# Fitting a minibinder to a fungal Arf-GAP domain

A surface that mixes charged and oily groups poses two problems at once: a binder has to cover the nonpolar side chains while leaving the charges with water or a polar partner. This site, on an Arf-GAP domain-containing protein from Kickxellomycotina, set tryptophan, isoleucine and leucine among arginines, lysines and aspartates.

Target sequence: MQERHEKILVAMTKEPANALCADCGQPGPRWASWNIGVFLCIRCSGFHRKMGTHISKVKSISLDVWTAEQIEAIQAKGNAKVNAQYNPNAELHPPPSGDREMEQYIRNKYERRLFMTQSSRVSTPTLTHPILNGSILGPMSMDLAGP

Starting minibinder, 75 residues: QEEFDLDLSGFFKEYKEEKVVKEVVLDISEGMNIEDPEKYKIEKRGNIYDLYSDKNRYRFIIEDGRVRIRYRRRQ

Backbone model:
């Protein structure tokens, strides 16, 4: 079971999107956040751990025992899908090179969700309040055909 | 000589020090044609780990959950 689970995870990291850390792009990630569904280098996994398990649940591909539920959770996602959700306009939000800046970048990405767009944030037509103003009239008022 | 500094304090509560050190070598050496880390000779002196192969030497200094790494290619 555990040898099978590790082989599944290693096979996933061979896919091009998962072969690079989801946050900083470092090759050969050996860590993962199983609830978010991303593969991470050890440095970025450290920043994920600092956010707390209510946001990110980090495991090692090789040092930890994974449950079938955790394997299924990460198999349903992966770096490409998660980044399309959390950072759809990645050119606008490149990862920084410094450690303190990278820690803040990861919090902005997953804790504050600052890189998401309205379409990447909502799977139904329910509208959330726009950040840029407080003139929200109701859930459906901003869906009108005006600009 | 390259130097890295990682904040891995939570890792040492969960994983043995030697395993974390080996994982860091694997992580930073992905693009360096890494050999099997089990073949590295490991010498520990207090808070310092020295890892050797024929071509590479790593020194890890562990203080307050921070890991400083100095990589030296043997040439």
């Amino acid at each position: 079971m555990q040898e099978r689970h590790e082989k599944i995870l290693v096979a996933m990291t061979k896919e091009p999107a998962n072969a690079l850390c989801a946050d900083c792009g470092q090759p050969g990630p050996r860590w993962a956040s199983w609830n978010i569904g991303v593969f991470l280098c050890i440095r970025c996994s450290g920043f994920h751990r600092k956010m707390g398990t209510h946001i990110s649940k980090v495991k090692s591909i090789s040092l930890d025992v994974w449950t079938a539920e955790q394997i299924e959770a990460i198999q349903a996602k992966g770096n490409a899908k998660v980044n399309a959700q959390y950072n759809p306009n990645a050119e606008l939000h490149p990862p920084p090179s410094g450690d303190r800046e990278m820690e803040q970048y990861i919090r902005n990405k997953y804790e504050r969700r600052l890189f998401m767009t309205q379409s990447s944030r909502v799977s139904t037509p329910t509208l959330t309040h726009p950040i840029l103003n407080g003139s929200i009239l109701g859930p459906m008022s901003m869906d009108l055909a005006g600009p | 000589q390259e130097e890295f500094d990682l904040d891995l304090s939570g890792f040492f509560k969960e994983y043995k020090e030697e395993k974390v050190v080996k994982e860091v070598v694997l992580d930073i050496s992905e693009g360096m044609n890494i050999e099997d880390p089990e073949k590295y000779k490991i010498e520990k002196r207090g808070n310092i780990y020295d890892l050797y192969s024929d071509k590479n030497r790593y020194r890890f200094i562990i203080e307050d959950g921070r890991v400083r790494i100095r990589y030296r290619r043997r040439q």

Every structure here was a computed model, and every binding outcome was predicted from those models rather than measured. Each variant was compared with the parent sequence, the best design up to that point. Because edits came in groups, explanations of the outcomes are inferences.

## 1. Positions 6, 15 and 27

With phenylalanine in place of both Leu6 and Tyr15, and glutamate in place of Asp27, the binder came out far behind in the prediction. Neither phenylalanine held a steady contact, whereas Leu6 had rested against target Arg43, and Tyr15 had covered target Trp31 and Leu63 while hydrogen bonding to Asp64. Glu27 still reached the target's Ile42 backbone but lost Gln26.

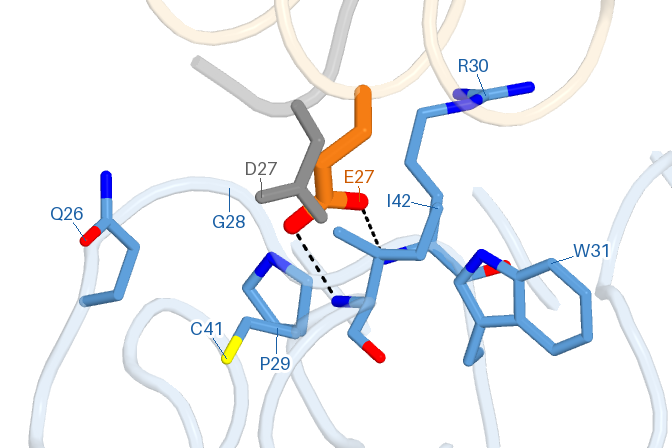
Glutamate (orange) in place of Asp27 (gray), with target residues including Gln26, Cys41 and Ile42 in blue. Each close-up shows one of several predicted models, with close polar atoms joined by dashes; the discussion ignores those that don't recur across predictions.

## 2. Positions 5, 8 and 27

Asparagine in place of both Asp5 and Asp27, with tryptophan in place of Leu8, decreased predicted affinity. Position 5 remained peripheral, and Trp8 met target Ile42 as leucine had. Asn27 lost the hydrogen bond to that residue's backbone, perhaps because an amide is a weaker acceptor than a carboxylate.

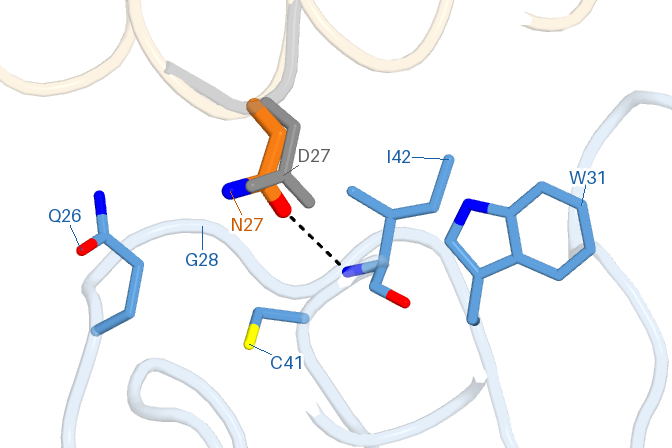
Asparagine in place of Asp27, with target Gln26, Cys41 and Ile42.

## 3. Positions 14, 15 and 30

A variant with glutamine in place of Glu14, asparagine in place of Tyr15 and methionine in place of Glu30 greatly underperformed in silico. It could not be placed reliably on the target. Removing both the charge paired with target Arg49 and the ring covering target Trp31 and Leu63 was a plausible cause.

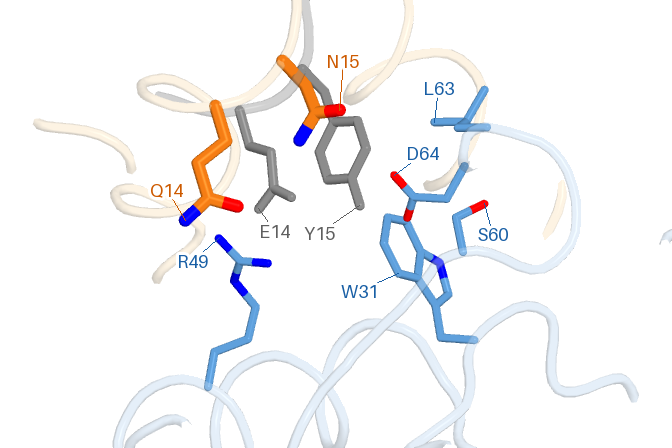
Asparagine in place of Tyr15 and glutamine in place of Glu14, overlaid on the parent's pose with target Trp31, Arg49 and Leu63.

## 4. Positions 6, 8 and 14

Proline in place of Leu6, with isoleucine in place of both Leu8 and Glu14, gave a much poorer predicted binder. No trustworthy arrangement of the complex emerged. Proline, lacking a backbone NH, may have disturbed the binder strand beside target Arg43, and Ile14 could not supply the former salt bridge to target Arg49.

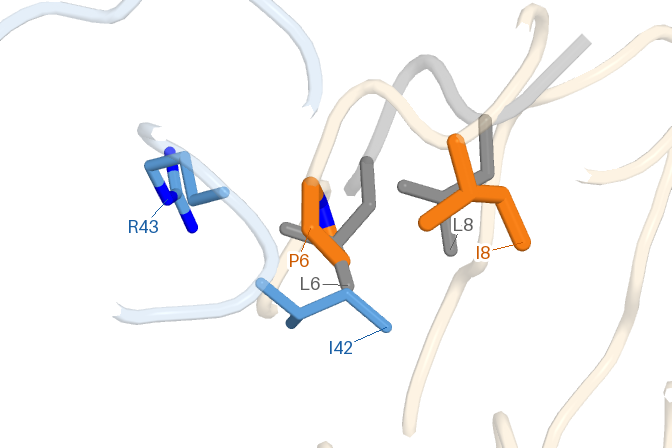
Proline in place of Leu6 and isoleucine in place of Leu8, overlaid on the parent's pose with target Ile42 and Arg43.

## 5. Positions 11, 14 and 26

Predicted affinity decreased sharply with serine in place of both Phe11 and Glu14, and glutamine in place of Leu26. The variant's placement was uncertain. In the parent's first helix, Phe11 had spanned target Trp31, Ile42, Gly46 and Arg49, an area that a small polar serine probably could not cover.

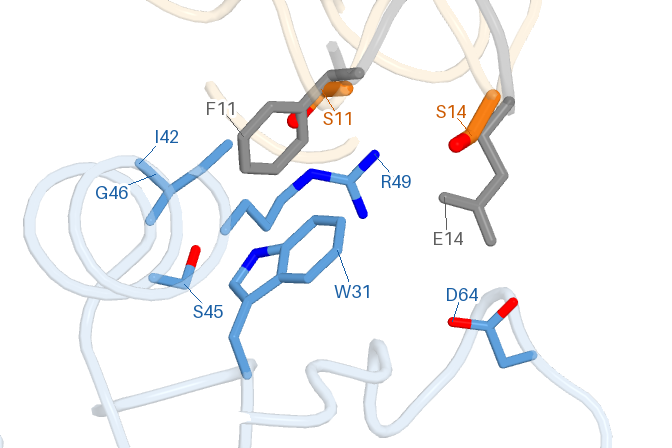
Serine in place of Phe11 and Glu14, overlaid on the parent's pose with target Trp31, Ile42 and Arg49.

## 6. Positions 14, 23 and 27

Serine in place of Glu14, arginine in place of Glu23 and glutamate in place of Asp27 left the variant far behind in the prediction. Ser14 hydrogen bonded to target Arg49, and Glu27 to target Trp31, though it lost Gln26. The charge reversal at position 23, in the second helix, removed a salt bridge to target Arg30, a likely cost.

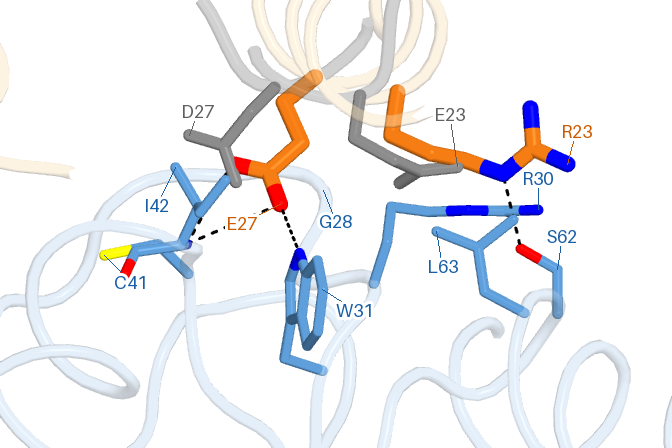
Glutamate in place of Asp27 and arginine in place of Glu23, with target Arg30, Trp31 and Ser62.

## 7. Positions 23, 28 and 30

With glutamine in place of Glu23, leucine in place of Ile28 and tyrosine in place of Glu30, the binder underperformed in silico. Gln23 kept glutamate's contacts except the salt bridge to target Arg30, suggesting that the charge mattered. Tyr30 lay against target Pro27 and Gly28, while Leu28 only grazed target Gln26.

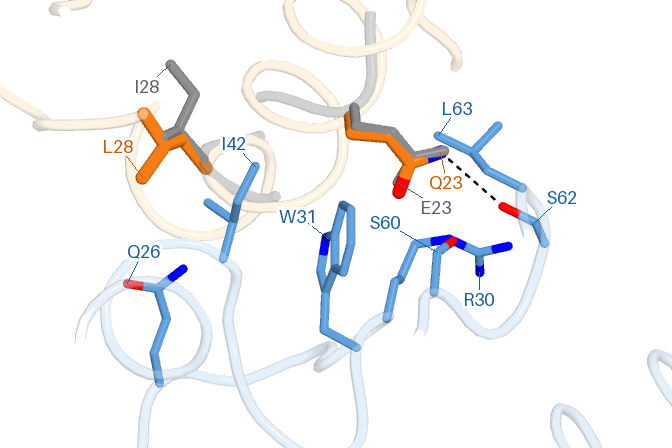
Glutamine in place of Glu23 and leucine in place of Ile28, with target Gln26, Arg30 and Ser62.

## 8. Positions 7, 11 and 23

Glutamate in place of Asp7, serine in place of Phe11 and lysine in place of Glu23 made a far poorer predicted binder. It sat differently on the target: Ser11 had no lasting contact, and Lys23 paired with target Glu6. The parent's salt bridges from these positions to target Lys50 and Arg30 were gone, and the new pairing evidently did not compensate.

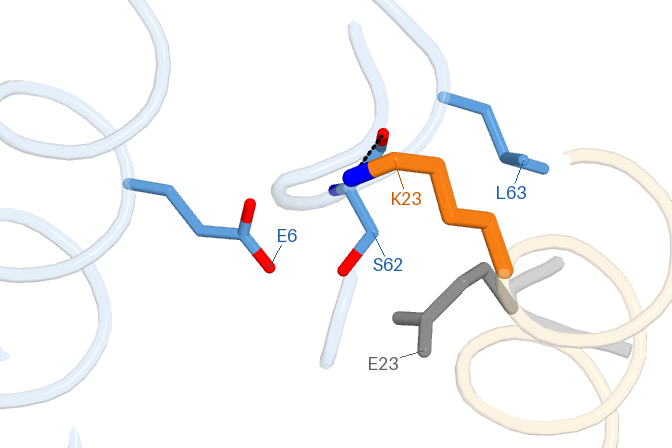
Lysine in place of Glu23, with the parent overlaid on the new pose beside target Glu6, Ser62 and Leu63.

## 9. Positions 8, 11 and 30

Tryptophan in place of Leu8, tyrosine in place of Phe11 and phenylalanine in place of Glu30 greatly decreased predicted affinity. Tyr11 preserved the ring's packing and added hydrogen bonds to target Ser45 and Gly46. However, Trp8 and Phe30 disengaged, while Leu6 and Asp7 lost target Arg43 and Lys50. Added bulk may have lifted the binder's first strand away.

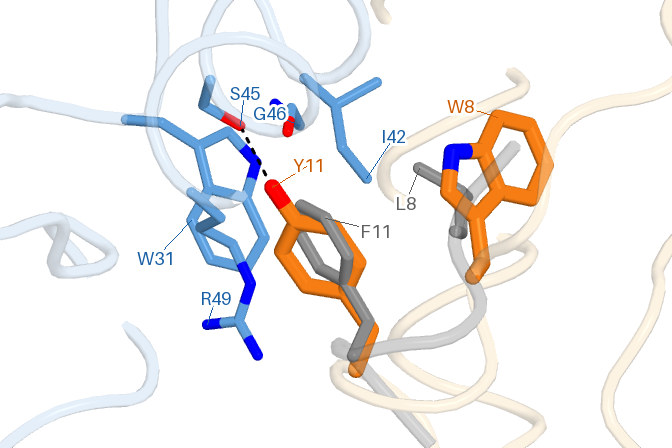
Tyrosine in place of Phe11 and tryptophan in place of Leu8, with target Ile42, Ser45 and Gly46.

## 10. Positions 14, 19 and 21

With serine in place of Glu14, aspartate in place of Lys19 and leucine in place of Val21, the binder came out ahead in the prediction. Ser14 exchanged the salt bridge to target Arg49 for a hydrogen bond, Asp19 touched target Leu63 as lysine had, and position 21 stayed off the interface. These contacts did not explain the gain. All three edits entered the parent sequence.

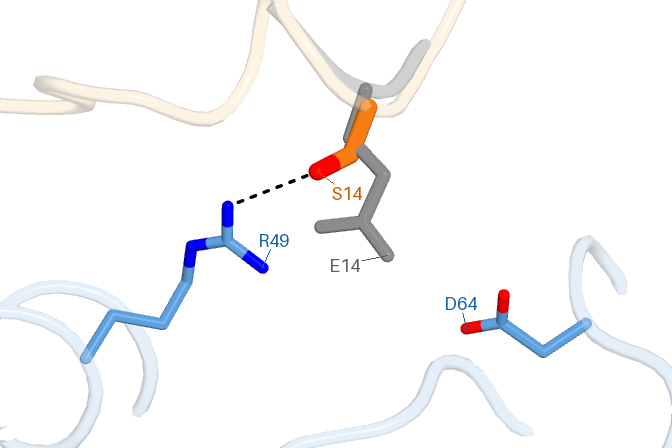
Serine in place of Glu14, with target Arg49 and Asp64.

## 11. Positions 7, 27 and 30

Serine in place of both Asp7 and Asp27, with aspartate in place of Glu30, underperformed the new parent sequence in silico. Ser7 lost the salt bridge to target Lys50, Ser27 lost the hydrogen bonds to target Gln26 and Ile42, and Asp30 merely brushed target Pro27 and Gly28. Shortening all three side chains apparently thinned the interface.

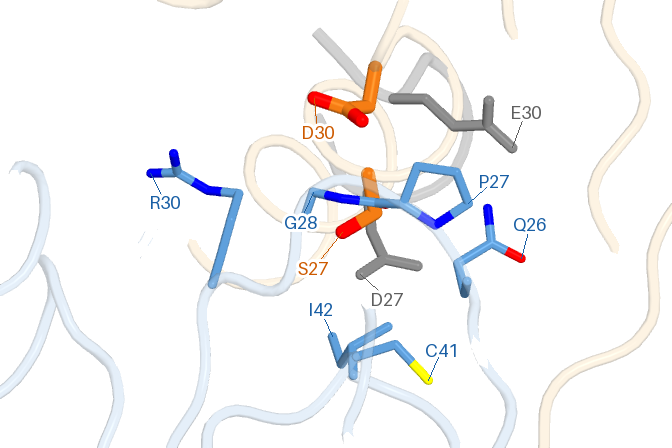
Serine in place of Asp27 and aspartate in place of Glu30, with target Gln26, Pro27 and Ile42.

## 12. Positions 27, 28 and 58

Serine in place of Asp27, leucine in place of Ile28 and phenylalanine in place of Tyr58 increased predicted affinity. This time Ser27 hydrogen bonded to the target's Gly28 backbone and leaned on Arg30. Binder Phe11, Val24 and Glu30 gained packing against target Ser45, Ile42 and Gly28, respectively, although Glu23 left target Trp31.

Leu28 scarcely reached the target and Phe58 had no steady contact, so a subtle repacking may have helped. Ser27 and Leu28 had each appeared in a losing variant, and no single edit could take the credit. All three were carried forward.

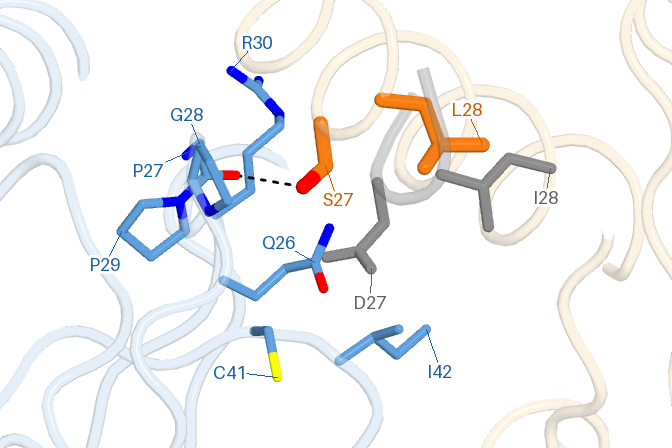
Serine in place of Asp27 and leucine in place of Ile28, with target Gln26, Gly28 and Arg30.

## 13. Positions 14, 23 and 26

Glutamate in place of Ser14, arginine in place of Glu23 and tyrosine in place of Leu26 produced a much poorer predicted binder. Glu14 regained its salt bridge to target Arg49 but sat near the like charge of target Asp64. Target Arg30 still met position 26, yet lost its pairing with position 23 and its contact with binder Ser27.

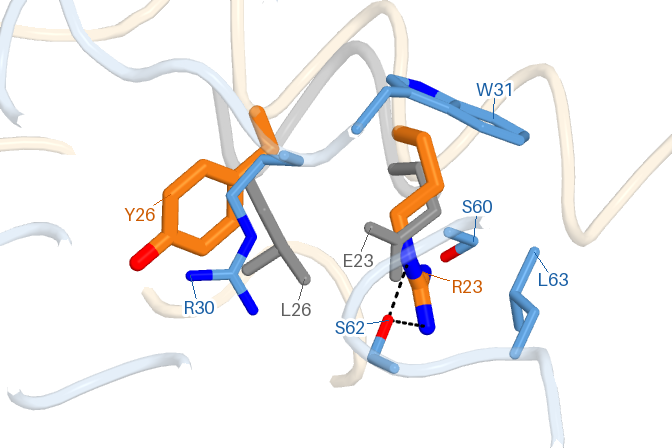
Arginine in place of Glu23 and tyrosine in place of Leu26, with target Arg30, Ser62 and Leu63.

## 14. Positions 11, 19 and 26

With glutamate in place of both Phe11 and Asp19, and methionine in place of Leu26, predicted affinity decreased steeply. Positions 19 and 26 kept their partners. Glu11 formed a salt bridge with target Arg49 but abandoned Ile42, Ser45 and Gly46, and binder Gly10, Ser14 and Ser27 lost hydrogen bonds. An ion pair seemed a poor exchange for broad aromatic packing.

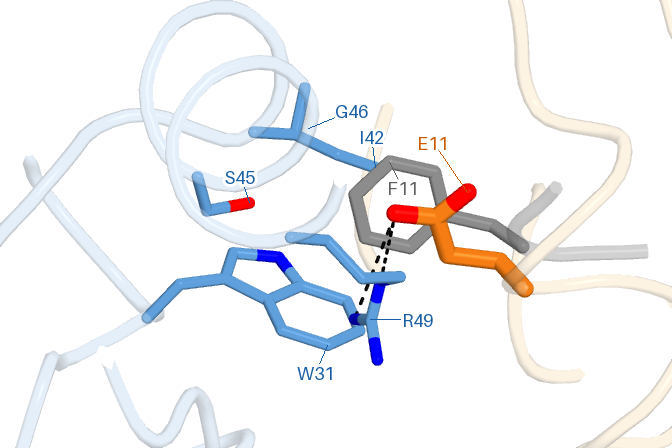
Glutamate in place of Phe11, with target Trp31, Ile42 and Arg49.

## 15. Positions 15, 19 and 66

A variant carrying methionine in place of both Tyr15 and Asp19, and asparagine in place of Arg66, came out far behind in the prediction. Flexible Met15 retained only target Leu63, Met19 disengaged, and Asn66 lost the salt bridge to target Asp99. The binder shifted, perhaps for want of tyrosine's ring and hydroxyl, and Leu6 took over from Leu8 on target Ile42.

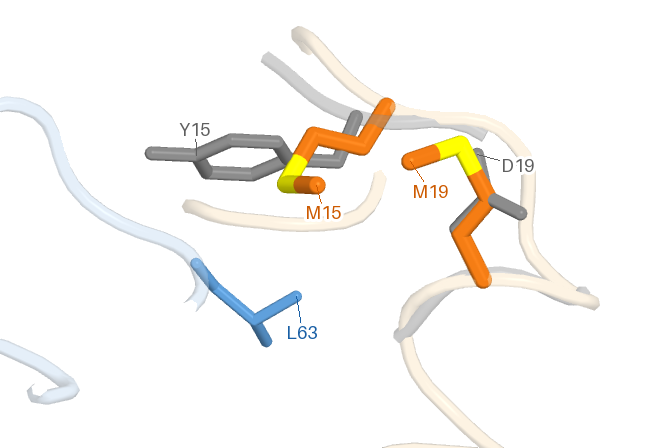
Methionine in place of Tyr15 and Asp19, with the parent overlaid on the new pose beside target Leu63.

## 16. Positions 4, 19 and 26

Leucine in place of Phe4, arginine in place of Asp19 and phenylalanine in place of Leu26 gave a poorer predicted binder. Position 4 remained off the interface, while the other two still touched target Leu63 and Arg30. The cost may have been indirect, since binder Val24 and Ser27 lost their contacts with target Ile42, Gly28 and Arg30.

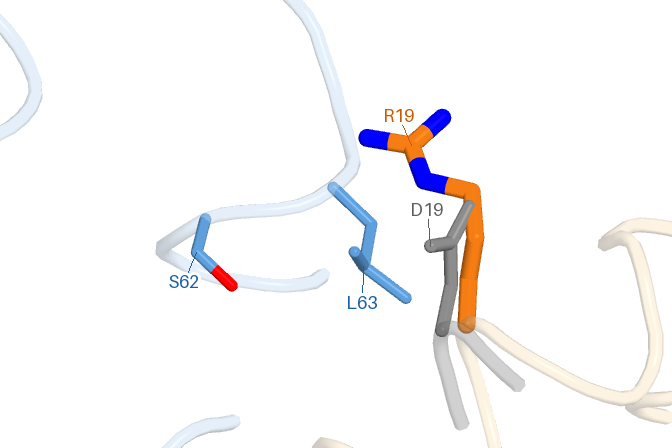
Arginine in place of Asp19, with target Ser62 and Leu63.

## 17. Positions 14, 15 and 23

With aspartate in place of Ser14, arginine in place of Tyr15 and tryptophan in place of Glu23, the variant underperformed in silico by a wide margin. Its modelled position was too uncertain to interpret. The edits had removed both the ring over target Trp31 and the acid facing target Arg30, either of which could have mattered.

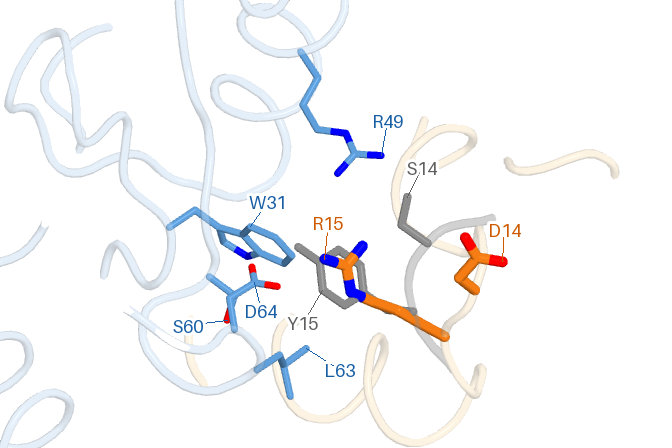
Arginine in place of Tyr15 and aspartate in place of Ser14, overlaid on the parent's pose with target Trp31, Arg49 and Asp64.

## 18. Positions 8, 31 and 66

Tyrosine in place of Leu8, threonine in place of Gly31 and asparagine in place of Arg66 decreased predicted affinity. Tyr8 still met target Ile42 and Thr31 skimmed target Gln26 and Pro27, but the salt bridge to target Asp99 disappeared. Binder Phe11, Val24 and Ser27 also lost contacts gained in variant 12, suggesting a looser fit.

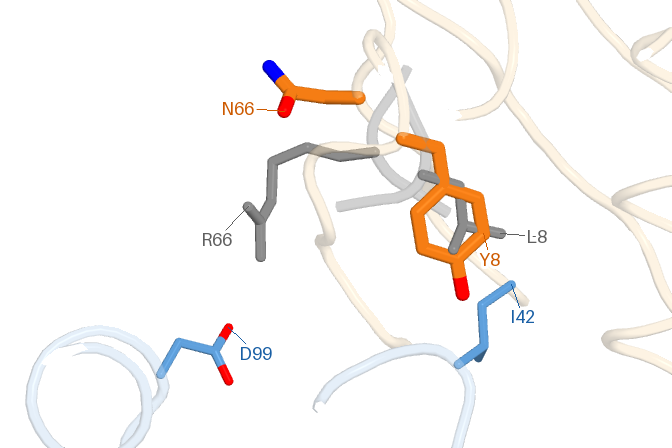
Tyrosine in place of Leu8 and asparagine in place of Arg66, with target Ile42 and Asp99.

## The resulting design and its lessons

Variant 12 was the best overall: QEEFDLDLSGFFKSYKEEDVLKEVVLSLSEGMNIEDPEKYKIEKRGNIYDLYSDKNRFRFIIEDGRVRIRYRRRQ

Carrying Ser14, Asp19, Leu21, Ser27, Leu28 and Phe58, it came out far ahead of the starting design in the prediction, with a confidently modelled interface.

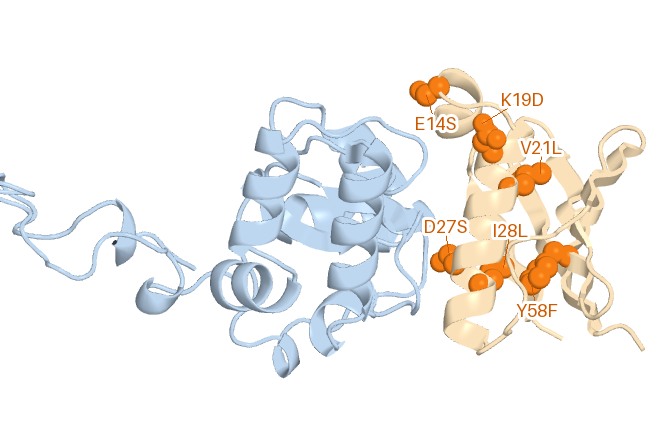
The final complex, with the target pale blue, the binder pale orange and side chains that differ from the start as orange spheres.

The predictions favored keeping three central binder residues: Phe11 across target Trp31, Ile42 and Gly46; Tyr15 over target Trp31 and Leu63, hydrogen bonded to Asp64; and negatively charged Glu23 opposite target Arg30. Every variant that altered one of them fell behind, though always with other edits present.

Around that center, the favored design had aliphatic Leu6, Leu8, Val24 and Leu26 against target Arg43, Ile42 and Arg30. Small polar Ser14 and Ser27 hydrogen bonded to target Arg49 and Gly28, with success depending on the accompanying edits. Binder Glu30 and Arg66 supplied opposite charges for target Lys14 and Asp99.

The predictions disfavored variants with a positive charge at binder position 23, a small or charged residue at 11, anything tried other than tyrosine at 15, or aromatic bulk at 8 or 26. They favored adjusting the surrounding positions while the central rings and the salt bridge to target Arg30 stayed intact.